Interviewer: The target is an HTH marR-type domain-containing protein from Gammaproteobacteria.

Target sequence: MITHADISERIALRRLAQSIGEIREASSDLTLQAAHMFLLIAVQPGITSKEIIRETGFSQSSCSRNLAMLSKIHRLGKPGLDLVTAEEDPAERRRKALRLTSKGKELAARLADIHK

Starting binder: GPEGMTKQEKKIALILINYLLKLIKAVKGSKPGSSAHKVRVSSLKDVARMMLKYGKVTEEEEKILKEVIKNPNEEAIDKLEKALKEKRKELLQ

Predicted complex (target, then binder):
Amino acid sequence: MITHADISERIALRRLAQSIGEIREASSDLTLQAAHMFLLIAVQPGITSKEIIRETGFSQSSCSRNLAMLSKIHRLGKPGLDLVTAEEDPAERRRKALRLTSKGKELAARLADIHK
Amino acid sequence: GPEGMTKQEKKIALILINYLLKLIKAVKGSKPGSSAHKVRVSSLKDVARMMLKYGKVTEEEEKILKEVIKNPNEEAIDKLEKALKEKRKELLQ
Repeated sequence: MITHADISERIALRRLAQSIGEIREASSDLTLQAAHMFLLIAVQPGITSKEIIRETGFSQSSCSRNLAMLSKIHRLGKPGLDLVTAEEDPAERRRKALRLTSKGKELAARLADIHK
Repeated sequence: GPEGMTKQEKKIALILINYLLKLIKAVKGSKPGSSAHKVRVSSLKDVARMMLKYGKVTEEEEKILKEVIKNPNEEAIDKLEKALKEKRKELLQ
């Protein structure tokens, strides 16, 4: 017998599937790690790559590669997705705060709306 | 409640109705042809299929849901919105 709890679970999973679809529309090749990092930056504006590594366990090289993809300039001068930007910390120059761009904020707003 | 609906069935129908009305609002708030609109329409159809299966719908409600699933144009969606609001009112009496 199906219950309202079963229906609610299916709706929650449909919202998650819709969210993944929105992320894939932003880039067909976005890795799961890059999407994870995007969301952590969206919910914690000012987070650093060191803090992301601590929270996720991602390698430093993987974190750097995915941040490049999320940024305006990827590698070899090729354009990235322009979803994330780095802001220099005046108190600690080697430490950079990560934030969403306008384009990143638009995607984050669409994702948040799915779950309201 | 209404004839032949258990408390559980009424809860299921109300959950689905409320989510469908939210999806309709989201579809209307997106630009036709955009990727956001396509995703929202796909979700609307999927939940409409759930409503057919679990919502204890009347023959008229079934027809309206099937029309949106087949061709989710503005007229079909408006008709569904009206029918959903009427069913919600009936279930809450």

Designer: All the structures and outcomes here are computed, and none is an experimental measurement.

Interviewer: Does M50K make the binder bind the target better?

Designer: No, predicted binding is far worse. M50, on the binder's second helix, packs against target I7, R10 and R14, whereas the lysine candidate has no reliable docked structure. A positive charge probably sits badly between an isoleucine and those arginines.

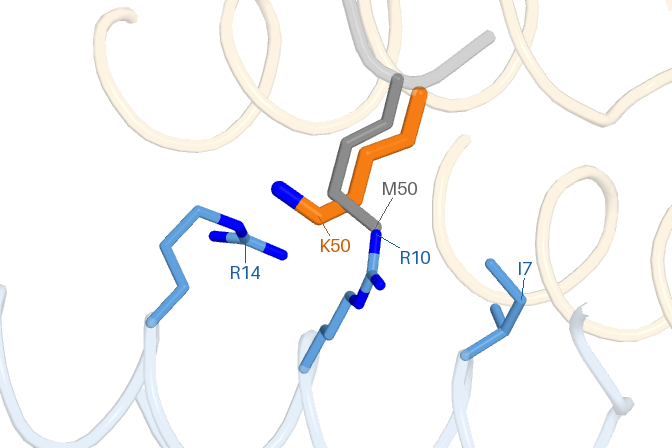
M50K beside target I7, R10 and R14, with the old side chain gray, the new one orange and target residues blue. Dashes in these pictures mark polar contacts in a single prediction; some don't hold up in repeat predictions, and the text doesn't count them.

Interviewer: What does Q8E+S35G do to affinity?

Designer: It raises predicted affinity, and this candidate becomes the parent, the design the next substitutions build on. E8, on the first helix, keeps glutamine's packing on target T3 and H4 and its hydrogen bonds to H4. On the second helix, G35 largely gives up serine's contact with target E25, while binder V39 reaches target G21 and binder R40 pairs with target E22. Glycine may let that helix settle closer, but either substitution could be responsible.

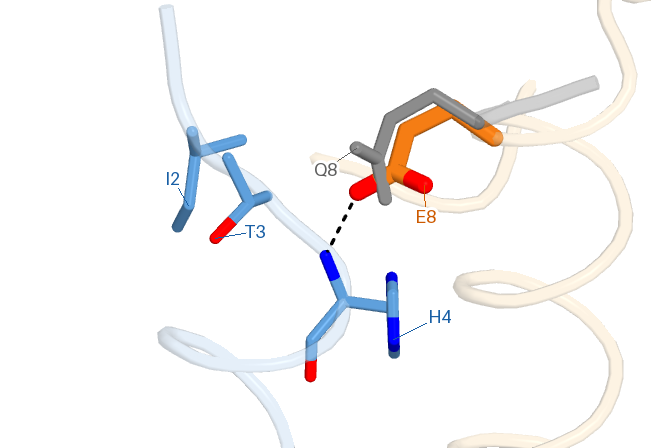
Q8E with target I2, T3 and H4.

Interviewer: Does the binder bind better with R40N+S43Y?

Designer: No, it is predicted to bind about the same, so the parent stays. N40 loses a salt bridge to target E22 but also escapes the like charge of target R110. Y43 packs on target A17 and Q18 and hydrogen-bonds to the A17 backbone, while binder V39 leaves target G21. Gains and losses may cancel.

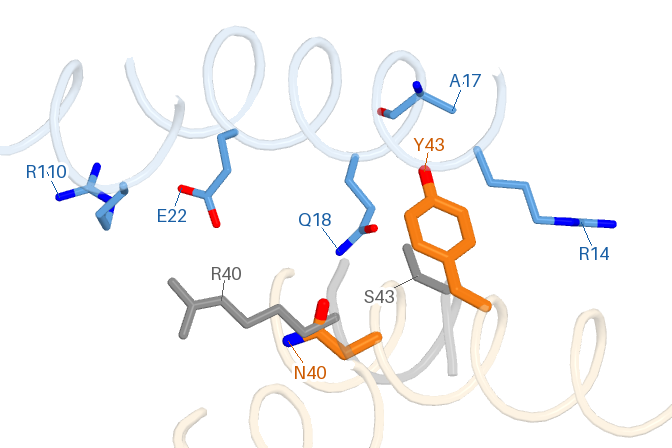
R40N+S43Y with target R14, A17, Q18, E22 and R110.

Interviewer: Is M50V expected to increase affinity?

Designer: No, a decrease is expected. Methionine rests on target I7 and R10, but valine only grazes target R14, and binder V39 loses target G21. Being hydrophobic seems insufficient here without methionine's reach.

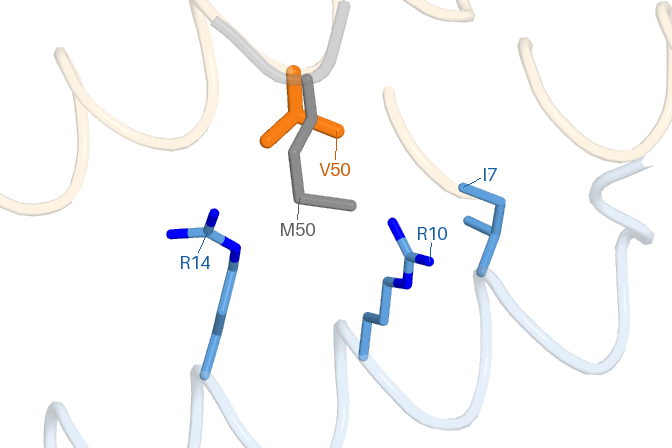
M50V with target I7, R10 and R14.

Interviewer: Does E8K improve binding?

Designer: Yes, predicted binding goes up, making this the parent. Lysine still packs on target H4 but loses the hydrogen bonds and the contact with target T3. Elsewhere, binder L16 moves from target I7 to I11, binder Y19 packs on target Q18, and binder S43 hydrogen-bonds to target R14. The local contacts don't explain the gain, which may come from the shifted fit.

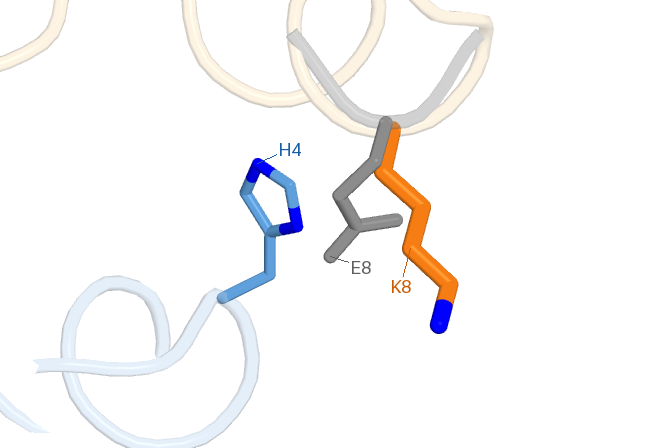
E8K near target H4, with the old binder laid onto the new pose.

Interviewer: What happens to affinity with G35M+Y54H?

Designer: Predicted affinity falls sharply, and the binder has no dependable placement. In the parent, Y54 on the second helix packs on target I2 and I7 and hydrogen-bonds to target R10. Histidine may be too short for that job, or methionine may crowd the space by target E25. The pair can't tell us which.

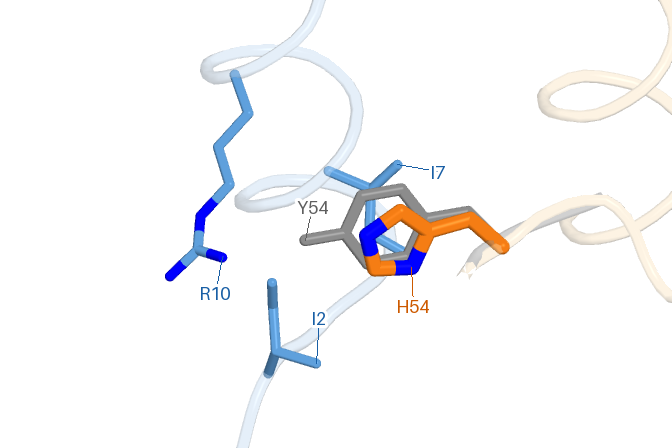
Y54H near target I2, I7 and R10, with the candidate laid onto the parent's pose.

Interviewer: Is binding better with K8E+Y19D?

Designer: Yes, it is predicted to be better, and this becomes the parent. E8 recovers its hydrogen bonds to target H4. On the first helix, Y19 lies against target R14, R15 and Q18; aspartate instead forms salt bridges with both arginines and packs on target I11. This candidate differs from the earlier Q8E+S35G parent only by Y19D, which suggests that the charge pairing drives the gain.

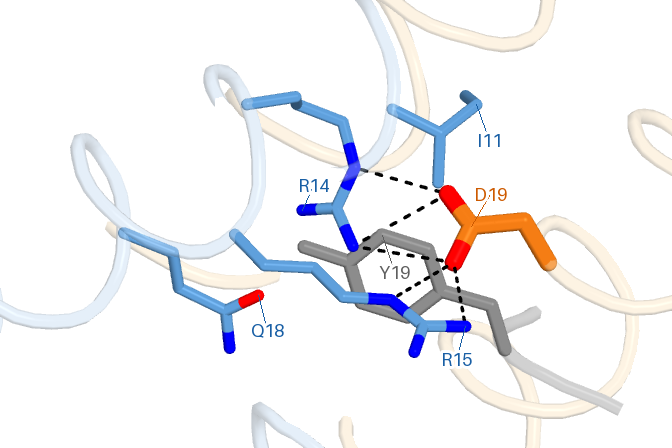
Y19D with target I11, R14, R15 and Q18.

Interviewer: Should we expect higher affinity from G1S+S43A?

Designer: No, lower affinity is expected. Binder position 1 lies in a loop with no lasting target contact either way, and position 43 only brushes target R14 and Q18 as serine or alanine. The contacts leave the drop unexplained.

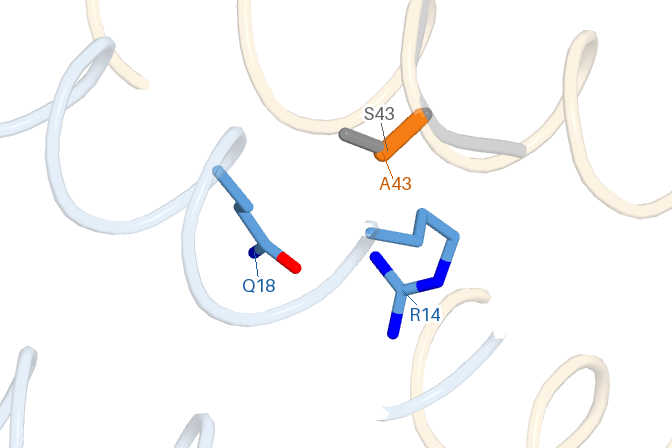
S43A with target R14 and Q18.

Interviewer: Does S43A alone make it bind better?

Designer: No, it binds worse in the prediction, so the previous loss needn't involve G1S. Alanine barely reaches target R14, and binder V39 loses its packing on target Q18 and E22. Serine's hydroxyl may suit this polar neighborhood and help seat the second helix.

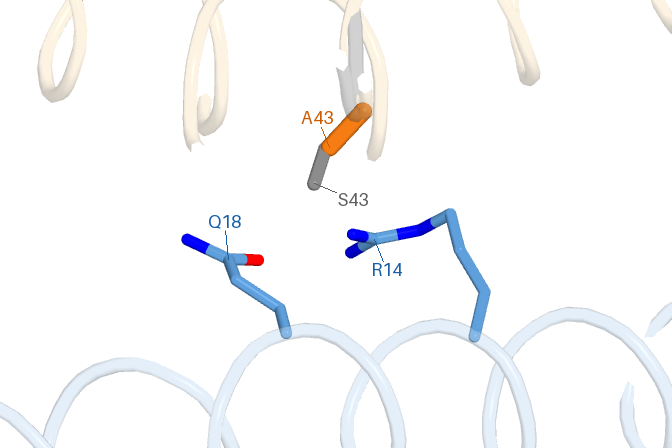
S43A on its own, with target R14 and Q18.

Interviewer: What does D19E+S43Q do to affinity?

Designer: It greatly reduces predicted affinity. E19 keeps the salt bridge to target R15 but loses R14, which pairs with binder D46 instead. Q43 packs on target Q18. Binder K22 also loses its hold on target D113 and I114 and ends up near the positive R15. The longer side chains may disturb this charge network, though their shares can't be separated.

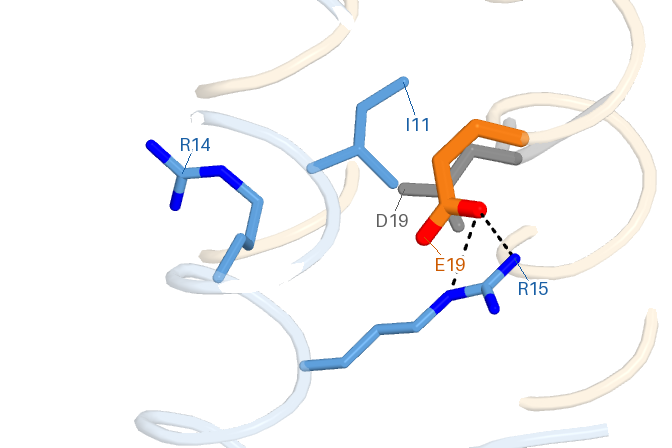
D19E with target I11, R14 and R15.

Interviewer: Does the binder do better with V39I+S43A?

Designer: No, modelled binding is worse. V39 fits against target Q18, G21 and E22, while isoleucine keeps only G21, and A43 scarcely meets target R14. Since S43A is already unfavorable alone, we can't assign the loss to isoleucine.

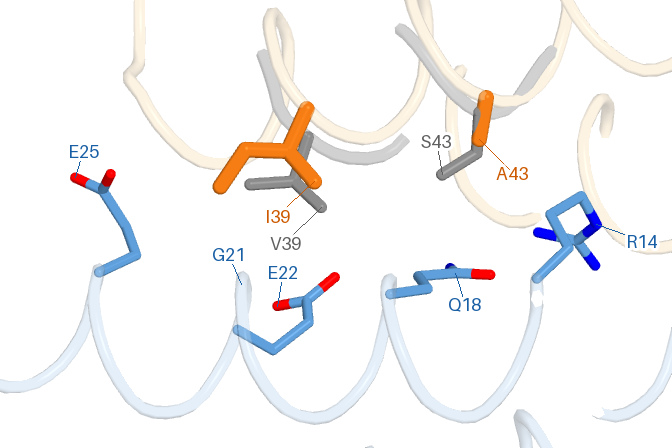
V39I+S43A with target R14, Q18, G21, E22 and E25.

Interviewer: Is L23V expected to raise affinity?

Designer: No, it is expected to lower it. L23, on the first helix, packs against target R14, and the shorter valine hardly reaches it. Binder V39 also loses target Q18, and binder V47 loses target I11. Leucine probably supports the packing of both helices around that arginine.

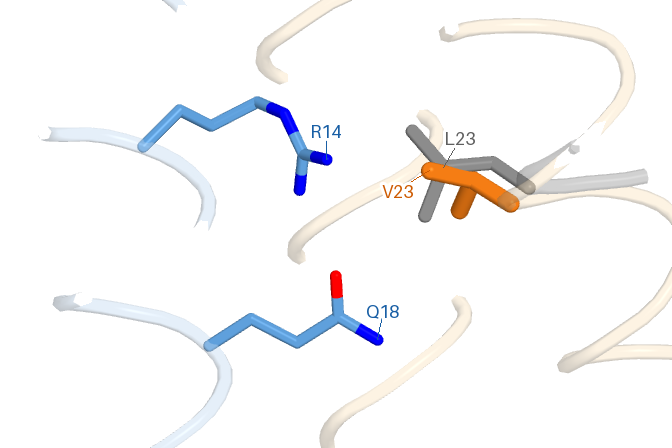
L23V with target R14 and Q18.

Interviewer: Does E8Y+V39Q strengthen binding?

Designer: No, predicted binding is much weaker. Y8 extends to target M1 and hydrogen-bonds to the backbone of target I2, T3 and H4, but loses glutamate's bond to the H4 side chain. Q39 keeps target G21 and bonds to the Q18 backbone, giving up valine's packing on Q18 and E22. Either could be costly, and new hydrogen bonds evidently don't guarantee a better prediction.

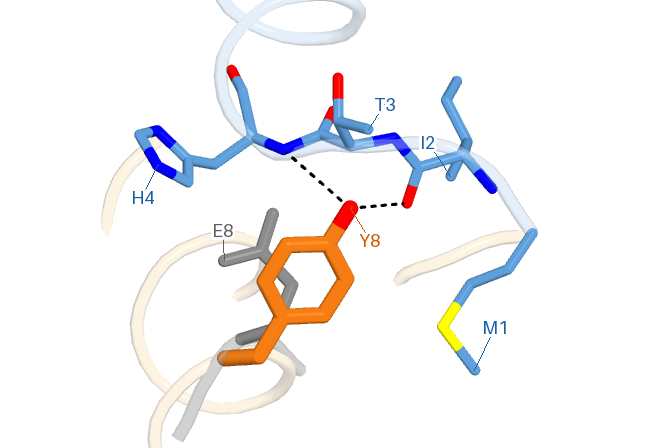
E8Y with target M1, I2, T3 and H4.

Interviewer: How does I15A+V39D affect affinity?

Designer: It cuts predicted affinity severely. Alanine gives up most of the packing that I15, on the first helix, makes with target H4 and I7. D39 replaces valine's snug fit with a negative charge near target E25. Binder V47 and M50 also come away from target I11. Lost packing and repulsion are both plausible causes.

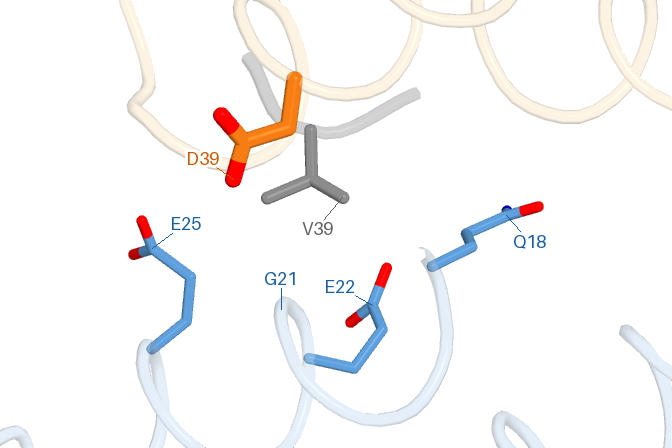
V39D with target Q18, G21, E22 and E25.

Interviewer: Does it bind better with D19Y+S43E?

Designer: No, worse, according to the prediction. Tyrosine packs on target I11 and R15 and hydrogen-bonds to target Q18, but forfeits aspartate's salt bridges. Binder E43 and D46 now pair with target R14, while binder L23 and V39 lose packing. Acids on the second helix apparently don't make up for those losses.

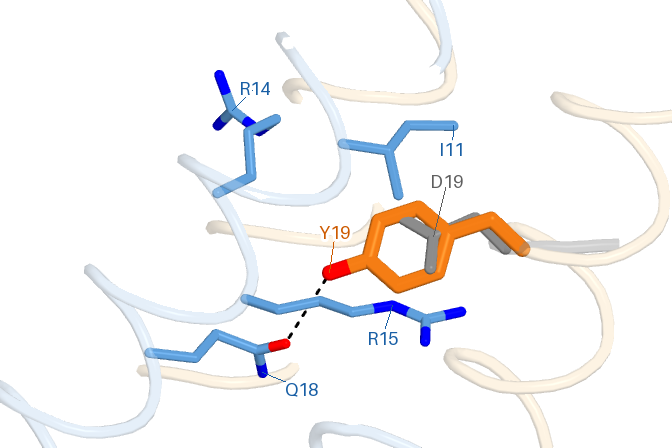
D19Y with target I11, R14, R15 and Q18.

Interviewer: Is an increase in affinity expected from K22R+V39I?

Designer: No, a decrease is expected. K22, on the first helix, forms a salt bridge with target D113 and packs on target I114. Arginine bonds to the I114 backbone but loses D113 and lies against the like-charged target R15. Binder D19 loses its bridge to target R14, and I39 shifts from target Q18 toward E25. Repulsion is a plausible cause, though isoleucine may contribute.

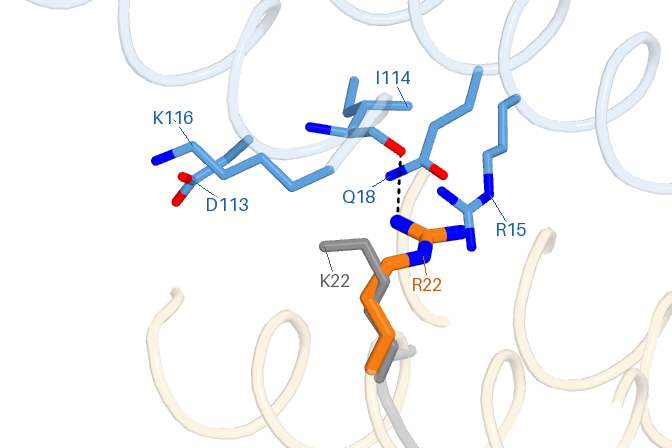
K22R with target R15, Q18, D113, I114 and K116.

Interviewer: Does R40N alone improve binding?

Designer: No, predicted binding stays about the same, and the parent is kept. Arginine's attraction to target E22 and its closeness to target R110 both go. Asparagine hydrogen-bonds to target Q18, and binder K38 pairs with target E25. As before, the R40 salt bridge looks dispensable.

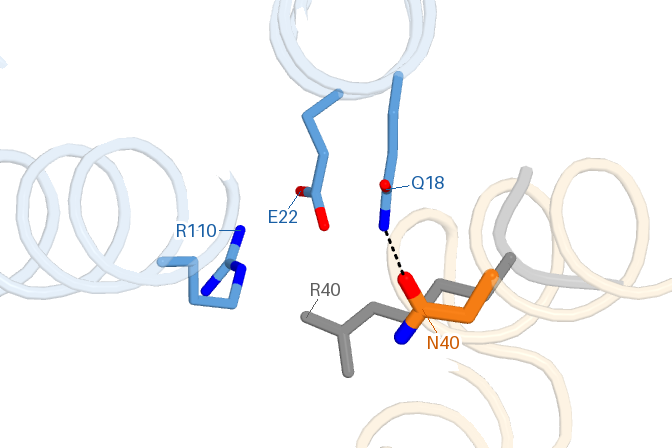
R40N with target Q18, E22 and R110.

Interviewer: What does G35F+M50L do to affinity?

Designer: It reduces predicted affinity by a wide margin. F35 packs on target E22, E25 and R110, but binder V39 loses target G21, and L50 keeps little of methionine's contact with target R10 and I11. The ring may prop the second helix away, or branched leucine may fit poorly; neither is isolated.

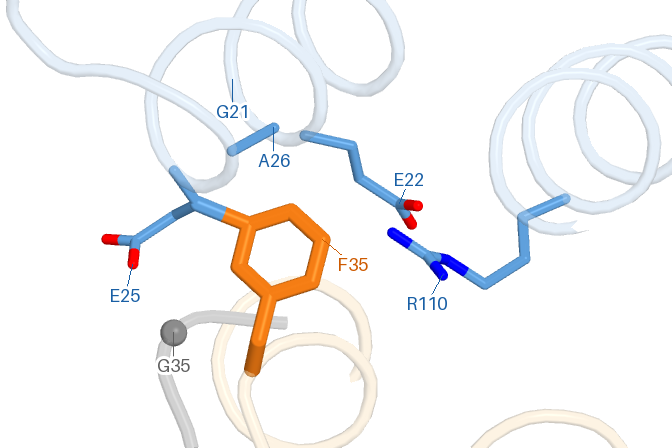
G35F with target G21, E22, E25, A26 and R110.

Interviewer: Is binding better with K22R+M50V?

Designer: No, it is predicted to be far worse. R22 again trades target D113 for a place beside target R15, and V50 loses the packing on target R10 and I11. Binder D19 and L23 both lose their hold on target R14. M50V was unfavorable alone in an earlier parent, and arginine may add to the damage.

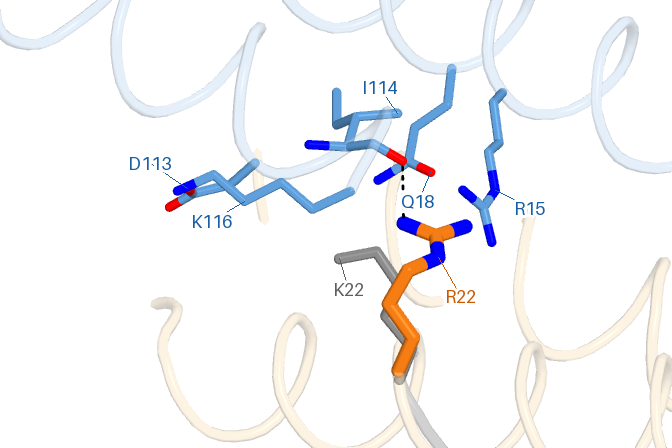
K22R with target R15, Q18, D113, I114 and K116.

Interviewer: Which design comes out best overall?

Designer: The parent carrying Q8E+Y19D+S35G relative to the start. It is predicted to bind far better than the starting binder, with a confidently modelled interface.

Final sequence: GPEGMTKEEKKIALILINDLLKLIKAVKGSKPGSGAHKVRVSSLKDVARMMLKYGKVTEEEEKILKEVIKNPNEEAIDKLEKALKEKRKELLQ

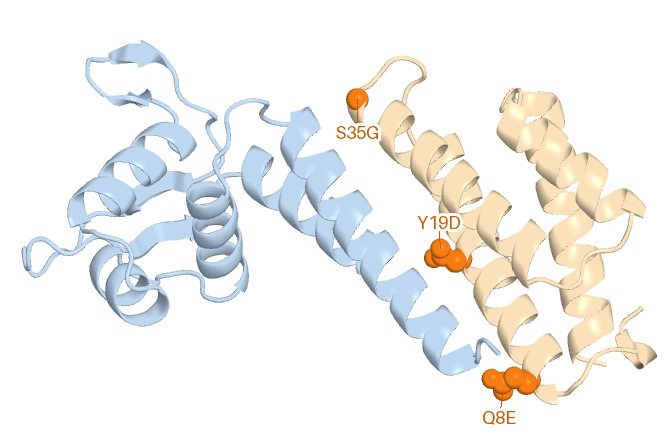
The final complex, with the target pale blue, the binder pale orange and side chains that differ from the start as orange spheres.

Interviewer: What does this target want from a binder?

Designer: The predictions favor hydrophobic packing around target I7 and I11, bordered by well-placed charges. Binder I12, I15, L16, V47, M50 and Y54 cover that patch, and L23 rests on target R14. Long side chains suit positions 23 and 50: valine fares worse at both, and lysine at 50 far worse.

For charges, they favor aspartate at binder position 19, pairing with target R14 and R15, and lysine at 22, reaching target D113. Glutamate at 8 hydrogen-bonds to target H4, although lysine does better there alongside Y19, and position 40 accepts arginine or asparagine.

On the second helix, they favor small residues: glycine at 35, valine at 39 against target G21, and serine over alanine at 43. Bulk at 35, an acid at 39 and arginine at 22 look best avoided, though that evidence comes only from paired substitutions.